# Substitutions in a nanobody designed against a DUF2007 protein

The target is a DUF2007 domain-containing protein from Bacteroidota.

Target sequence: MQNKIVKLKSYDRVDEAKLDQQVLTEHDISSSIYDSTSAQVLPMLQDVGESVVVMVFEKDYEKALKVLSDYHQYDGGVS

Starting nanobody, numbered sequentially along the chain: QVQLQESGGGLVQAGGSLRLSCAASGYTSSIYLMGWYRQAPGKEREFVAAIILGVLTFYADSVKGRFTISRDNAKNTVYLQMNSLKPEDTAVYYCAASLDDDPDTFYWGQGTQVTVSS

Modelled complex:
Amino acid sequence: MQNKIVKLKSYDRVDEAKLDQQVLTEHDISSSIYDSTSAQVLPMLQDVGESVVVMVFEKDYEKALKVLSDYHQYDGGVS
Amino acid sequence: QVQLQESGGGLVQAGGSLRLSCAASGYTSSIYLMGWYRQAPGKEREFVAAIILGVLTFYADSVKGRFTISRDNAKNTVYLQMNSLKPEDTAVYYCAASLDDDPDTFYWGQGTQVTVSS
């Protein structure tokens, strides 16, 4: 299903999600940030204090996981 | 029957701006996706931008930072603000929509021509 979106990663803070979104964009992966403090609430994410979520198309999910894993591994000093 | 009506296409010089509109009607369940695809002659129709679940915006890499998708509060009209247009943006732009109960089935508008001259 080309149009399906899936949750990639949850965050405590929007700025963390925005940094990861920038990395995804640099690798040509479209993403969207859902923040539960928005006036528009997804039915499945209506809990108070719900985290910030980065959403991607399902077709990009595995690539997106690898991109972020590689980025954070490098940032964490493993390479 | 879902109907989509595009407007706002035309001829513009490179570096210029256009705003496309798409009004949806005739849907019997909530809209899952509204967005824009484009097709240049001899090329496959390609994704441009979409709003999914009324709040999540997605953009193709080639338009990110130049195009902005938005919608009105009634959730039946979407807009595509196209800035910093390039000749390679020349295409027929199609409004697309799908419904929550069958998100994989797209309904399409008839298309609006955007031509960007150098």

Every structure and effect on binding described here is a computational prediction, not an experimental measurement.

## Candidate 1

F58L + Y59F heavily underperforms the starting design in silico, so the start remains the incumbent, the best design so far. In the binder's CDR2 loop, F58 lies against target I5, S30, S31, S32, M55, V56 and F57, while Y59 makes a backbone hydrogen bond to target S30. The candidate cannot be placed reliably on the target. Losing the broad ring at 58 is a plausible cause, but the two substitutions cannot be separated.

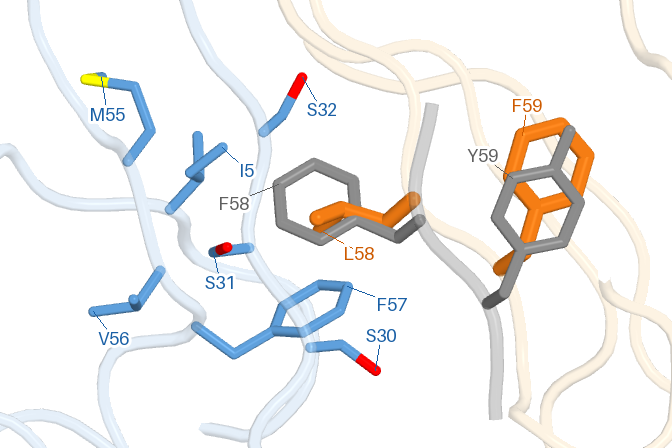
F58L + Y59F, with old side chains gray, new ones orange, and target residues, including I5, M55 and F57, blue. These views use one predicted model apiece and draw its polar contacts as dashes; the description keeps to bonds found in a majority of the models.

## Candidate 2

V55I is about level with the incumbent by the score and is not kept. Binder V55, in CDR2, touches target loop residues Q40 and L42. Isoleucine preserves these contacts and also reaches target Y34, so the site seems to accept an extra carbon without rewarding it.

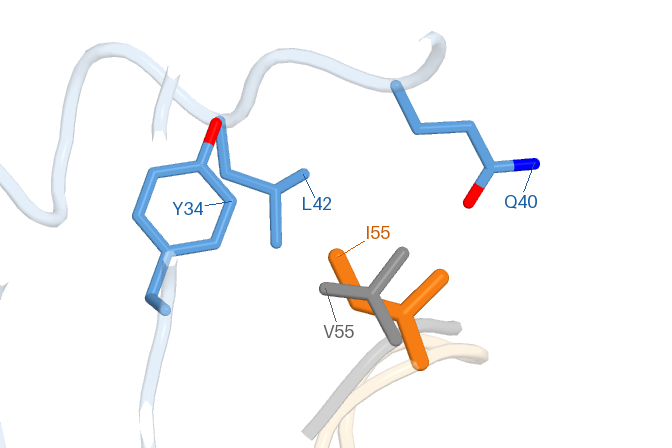
V55I beside target Y34, Q40 and L42.

## Candidate 3

L53I gives a poorer predicted binder and is dropped. This CDR2 leucine only grazes target I5 and L42, yet its isomer leaves the binding geometry uncertain. Such light contacts do not explain the loss, though branching closer to the backbone may disturb the loop.

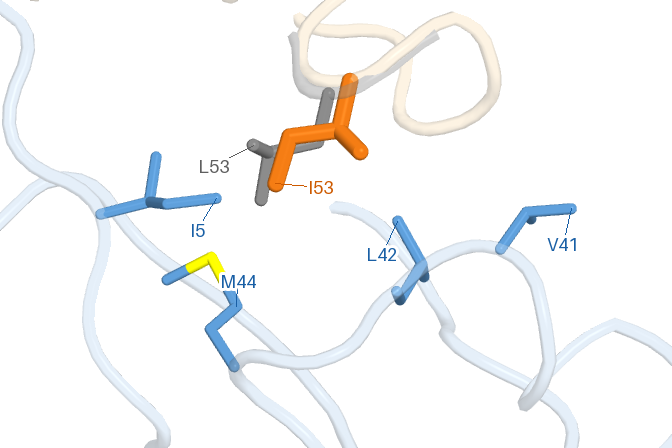
L53I near target I5, V41, L42 and M44.

## Candidate 4

With V55G, the design is far inferior by the score, and the incumbent stands. Glycine removes the side chain that meets target Q40 and L42, and no dependable complex emerges. Since isoleucine is tolerated here, the position probably needs some nonpolar bulk, or a backbone less flexible than glycine's.

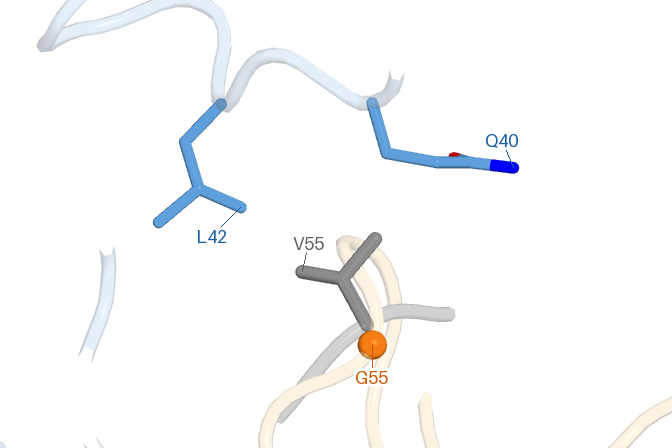
V55G laid onto the incumbent's pose, with target Q40 and L42.

## Candidate 5

L33V underperforms by a wide margin in silico and is discarded. Binder L33, in CDR1, rests against target N3, whereas the valine variant has no trustworthy placement. The shorter, β-branched side chain may fail to reach N3 or to support the neighboring binder loops.

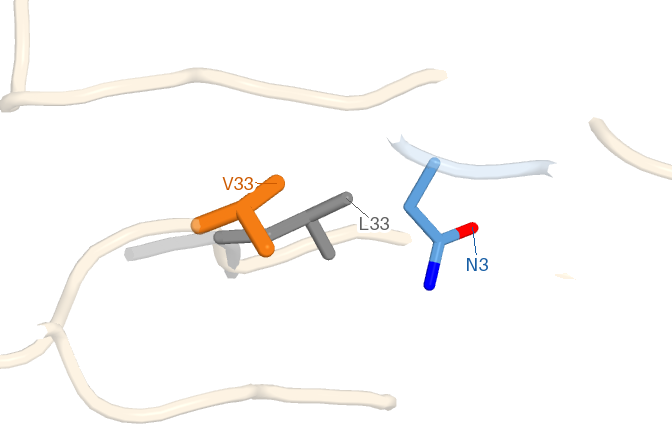
L33V overlaid on the incumbent's pose, next to target N3.

## Candidate 6

F58Y + Y59L is a much poorer predicted binder, and neither substitution is kept. The modelled complex is too uncertain to show new contacts. Tyrosine adds a hydroxyl that may fit badly where F58 meets target I5, M55 and F57. Leucine could still make the backbone bond to target S30, but removing the Y59 ring might unsettle CDR2.

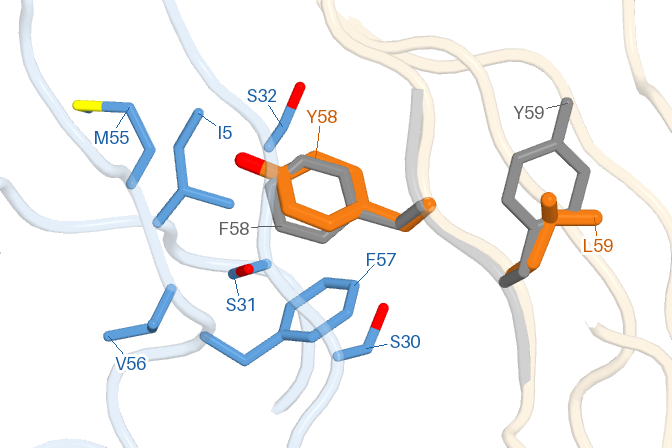
F58Y + Y59L laid onto the incumbent's pose, with target I5, S30 to S32 and M55 to F57.

## Candidate 7

F58M alone is inferior to the incumbent by the score and is rejected. The extensive contacts of binder F58 give way to an uncertain arrangement. Methionine is hydrophobic but flexible, which suggests that the patch around target I5 and F57 prefers the flat, rigid shape of a phenyl ring.

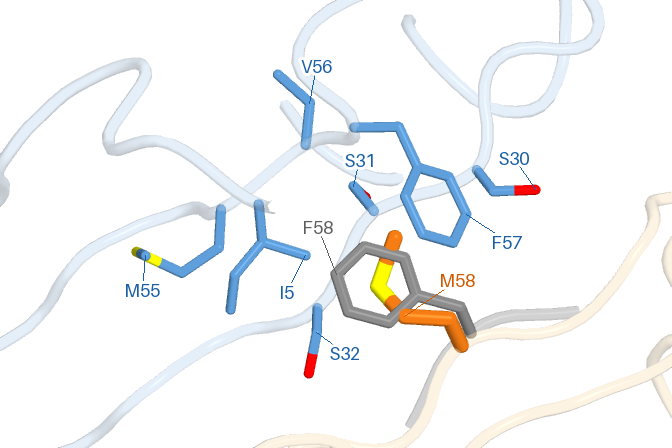
F58M among target I5, S30 to S32 and M55 to F57.

## Candidate 8

L56M + P103E strongly underperforms in silico and is set aside. In the incumbent, L56 of CDR2 sits against target S32, Y34 and M55, and P103 of CDR3 forms a backbone hydrogen bond to target N3. The candidate finds no convincing orientation. Added flexibility at 56 or the new negative charge at 103 could be responsible.

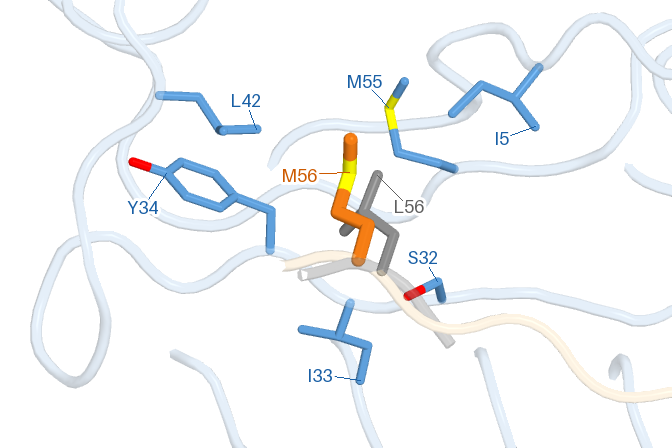
L56M with nearby target residues, including S32, Y34 and M55.

## Candidate 9

I52F outperforms the starting design in silico and becomes the incumbent. Isoleucine at this CDR2 position touches target I5 and F57, and phenylalanine keeps both while extending to target N3. The larger ring probably covers this hydrophobic patch more fully.

Elsewhere, binder Y32, Y37 and L56 gain contacts with target K4, M1 and L42, respectively. Binder Y32 loses its hydrogen bond to the target N3 backbone, and binder D104 leaves target M1.

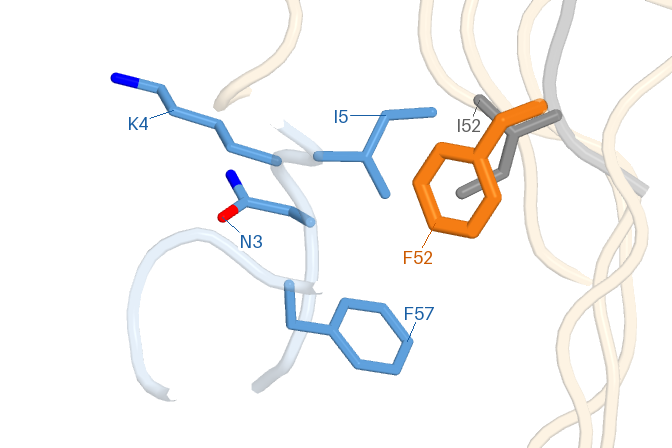
I52F against target N3, K4, I5 and F57.

## Candidate 10

F52W + P103Q roughly ties with the new incumbent by the score and is not adopted. Tryptophan stays on target I5 but trades N3 and F57 for L45 and M55. Glutamine retains the backbone bond to target N3 and adds contact with K4. Position 52 appears to have room for a larger aromatic, although the two effects could be cancelling.

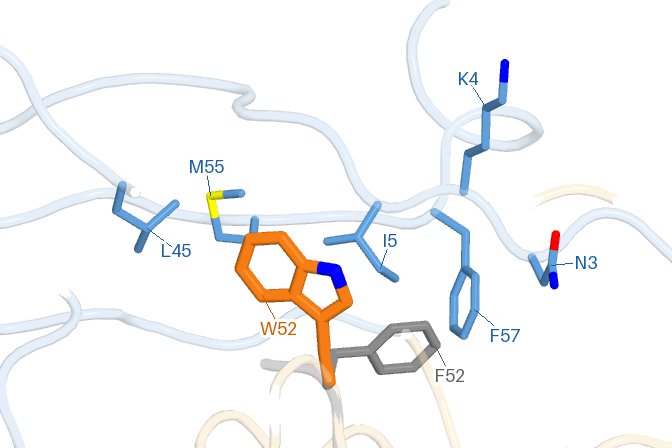
F52W amid target N3, K4, I5, L45, M55 and F57.

## Candidate 11

F58M + P103R yields a far poorer predicted binder, leaving the incumbent in place. Without a reliable complex, the fate of the packing around target F57 and the bond to target N3 is unknown. F58M is already unfavorable in the starting design, and a long, charged arginine near target K4 may add to the cost.

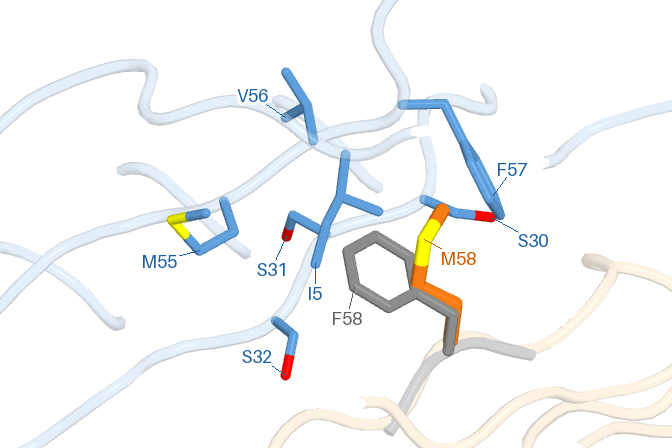
F58M overlaid on the incumbent's pose, with target residues including I5, M55 and F57.

## Candidate 12

T57Y + F58M underperforms the incumbent in silico and is not retained. Tyrosine at CDR2 position 57 keeps the backbone hydrogen bond to target S32, which needs no particular side chain. Methionine still meets target I5, S30 to S32 and F57 but loses M55 and V56. That smaller footprint may explain the decline, though T57Y is not assessed alone.

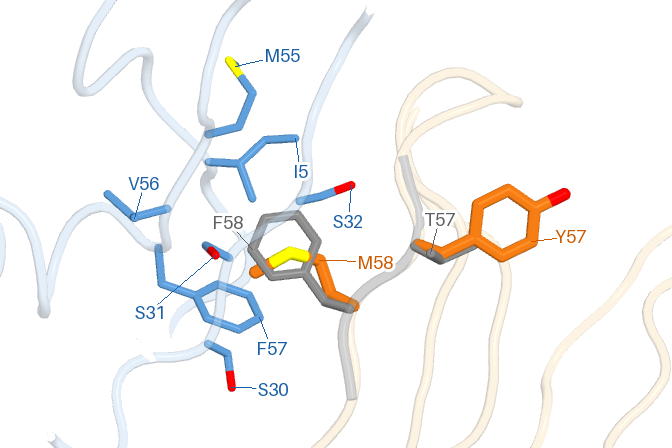
T57Y + F58M facing target I5, S30 to S32 and M55 to F57.

## Candidate 13

P103T leaves predicted binding essentially unchanged, so the incumbent keeps proline. Threonine makes the same backbone hydrogen bond to target N3. The proline ring is apparently unnecessary for holding this part of CDR3 in position.

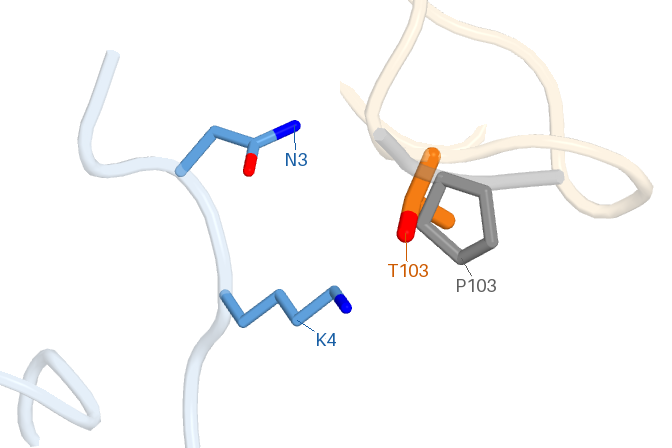
P103T beside target N3 and K4.

## Candidate 14

L53W is superior by the score and joins I52F in the incumbent. Leucine in the I52F design contacts target L42 and M44. Tryptophan holds both and also engages target I5, while binder Y32 loses contact with target K4. The broad indole ring plausibly bridges hydrophobic groups that leucine and isoleucine are too small to span well.

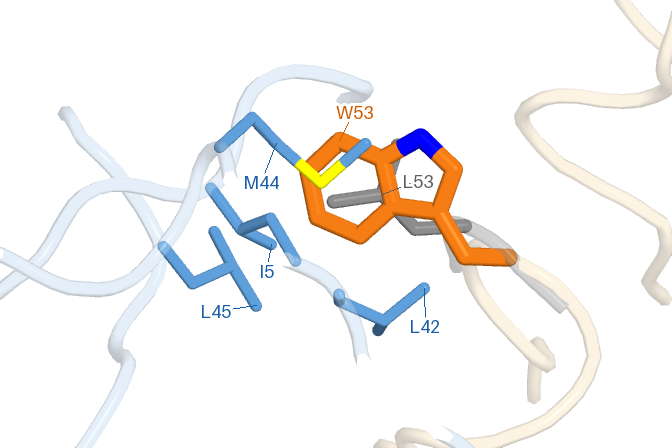
L53W with target I5, L42, M44 and L45.

## Candidate 15

Y32P + F58Y is greatly inferior to the incumbent by the score and is discarded. Binder Y32, in CDR1, only brushes target N3, K4 and I5, but proline could distort its loop. The candidate's placement is unresolved. Both candidates carrying F58Y fare badly, which casts suspicion on the added hydroxyl without isolating it.

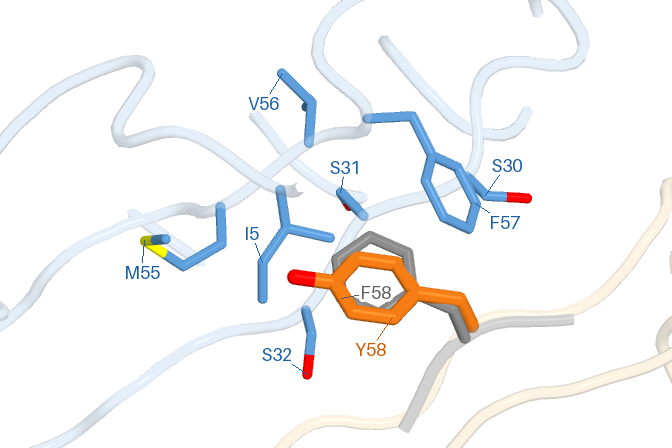
F58Y laid onto the incumbent's pose, near target I5, S30 to S32 and M55 to F57.

## Candidate 16

P103T + F106L produces a better predicted binder, and both CDR3 substitutions enter the incumbent. Position 103 gives up its backbone bond to target N3 and now only skims N3 and K4. Leucine at 106 touches target N3, as phenylalanine does, while binder Y32 and F52 gain contact with target K4.

A smaller residue at 106 may let the target's N-terminal segment settle differently. The neutral result for P103T in an earlier background points toward F106L, but the pair may act together.

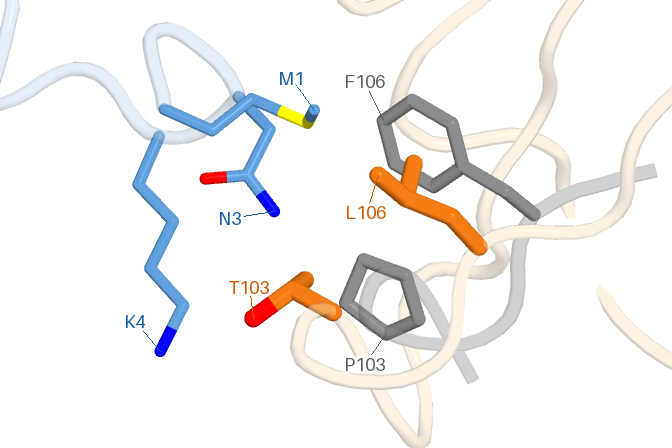
P103T + F106L alongside target M1, N3 and K4.

## Candidate 17

In silico, F58L + L106K underperforms severely, and the incumbent is unchanged. No credible binding arrangement is obtained. Leucine removes the ring that covers the patch around target I5 and F57, while lysine replaces a nonpolar contact to target N3 with a positive charge, possibly close to target K4. Either could be harmful.

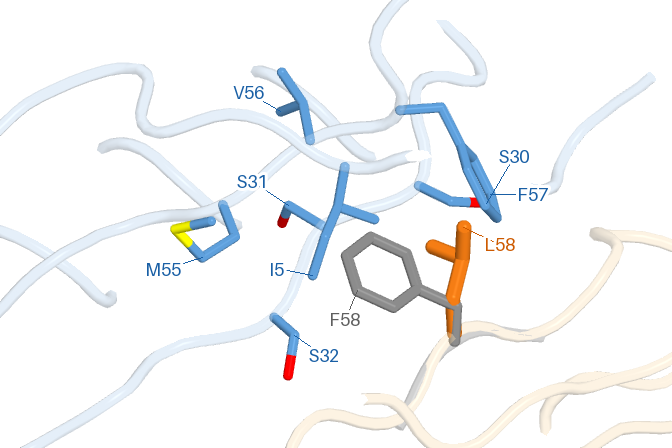
F58L overlaid on the incumbent's pose, with target residues including I5, S32 and F57.

## Candidate 18

L33F + W53D makes a much poorer predicted binder and is rejected. Phenylalanine at 33 maintains contact with target N3. Aspartate at 53 keeps only target L42, losing I5 and M44. A short, charged side chain is ill suited to that hydrophobic surface and is the likelier cause, although a cost from L33F cannot be excluded.

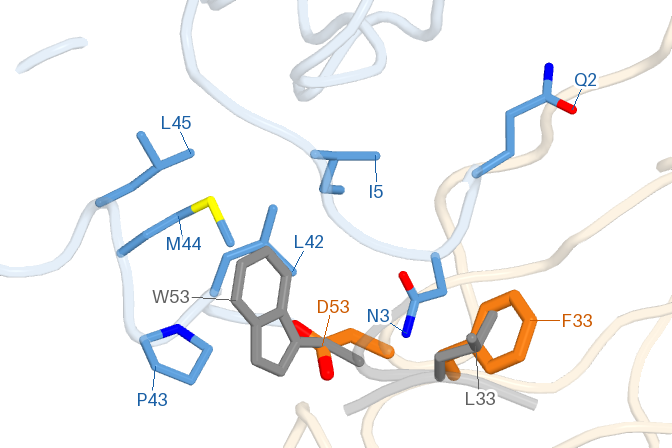
L33F + W53D with target residues including N3, I5, L42 and M44.

## Candidate 19

F52L is far inferior by the score, so phenylalanine stays. Leucine retains target I5 but loses N3, K4 and F57. Binder Y32 shifts from target K4 to N3, and both it and T103 recover hydrogen bonds to N3, while framework residues Y37 and F47 lose their hold on target Q2. Together with the isoleucine and tryptophan results, this suggests that position 52 needs aromatic bulk beyond simple hydrophobicity.

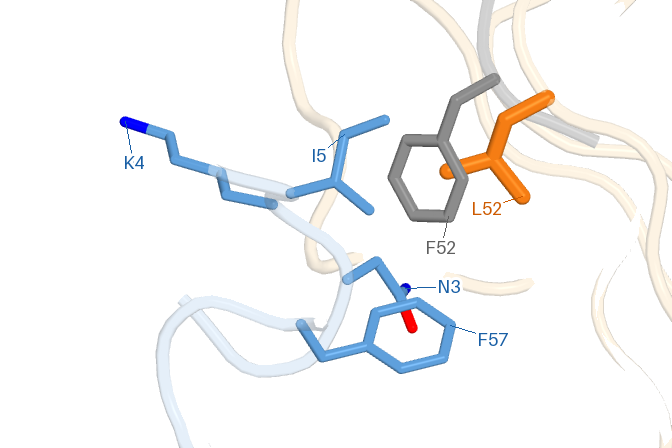
F52L against target N3, K4, I5 and F57.

## The final design and what the target favors

The best design overall is candidate 16, which carries I52F + L53W + P103T + F106L. It far outperforms the starting nanobody in silico, and its interface is modelled with confidence.

Final sequence: QVQLQESGGGLVQAGGSLRLSCAASGYTSSIYLMGWYRQAPGKEREFVAAIFWGVLTFYADSVKGRFTISRDNAKNTVYLQMNSLKPEDTAVYYCAASLDDDTDTLYWGQGTQVTVSS

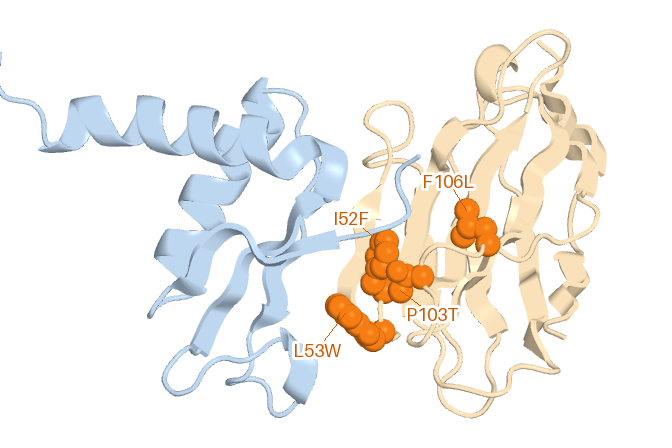
The whole final complex, with the target pale blue, the binder pale orange and side chains that differ from the start as orange spheres.

The predictions favor an aromatic CDR2 gathered around target I5. Binder F58 covers the patch formed with target S30 to S32 and M55 to F57, and every candidate replacing it underperforms. Position 52 favors phenylalanine, with tryptophan apparently tolerated, and position 53 favors tryptophan linking target I5 to L42 and M44. Valine or isoleucine suits position 55, L56 meets target Y34 and M55, and positions 57 and 59 supply backbone hydrogen bonds.

The target's N-terminal segment provides the other main surface. Binder L33 and L106 touch target N3, Y32 contacts target K4 and bonds to the I5 backbone, and D104 forms a salt bridge with target K4. Framework residues Y37, F47 and W108 gather around target M1 and Q2. Binder position 103 accepts proline, threonine and seemingly glutamine.

The predictions argue against shrinking binder residues 33, 52 or 55 and against isoleucine at 53. Charges at 53, 103 or 106 and proline at 32 also look unfavorable, though each appears only alongside another substitution.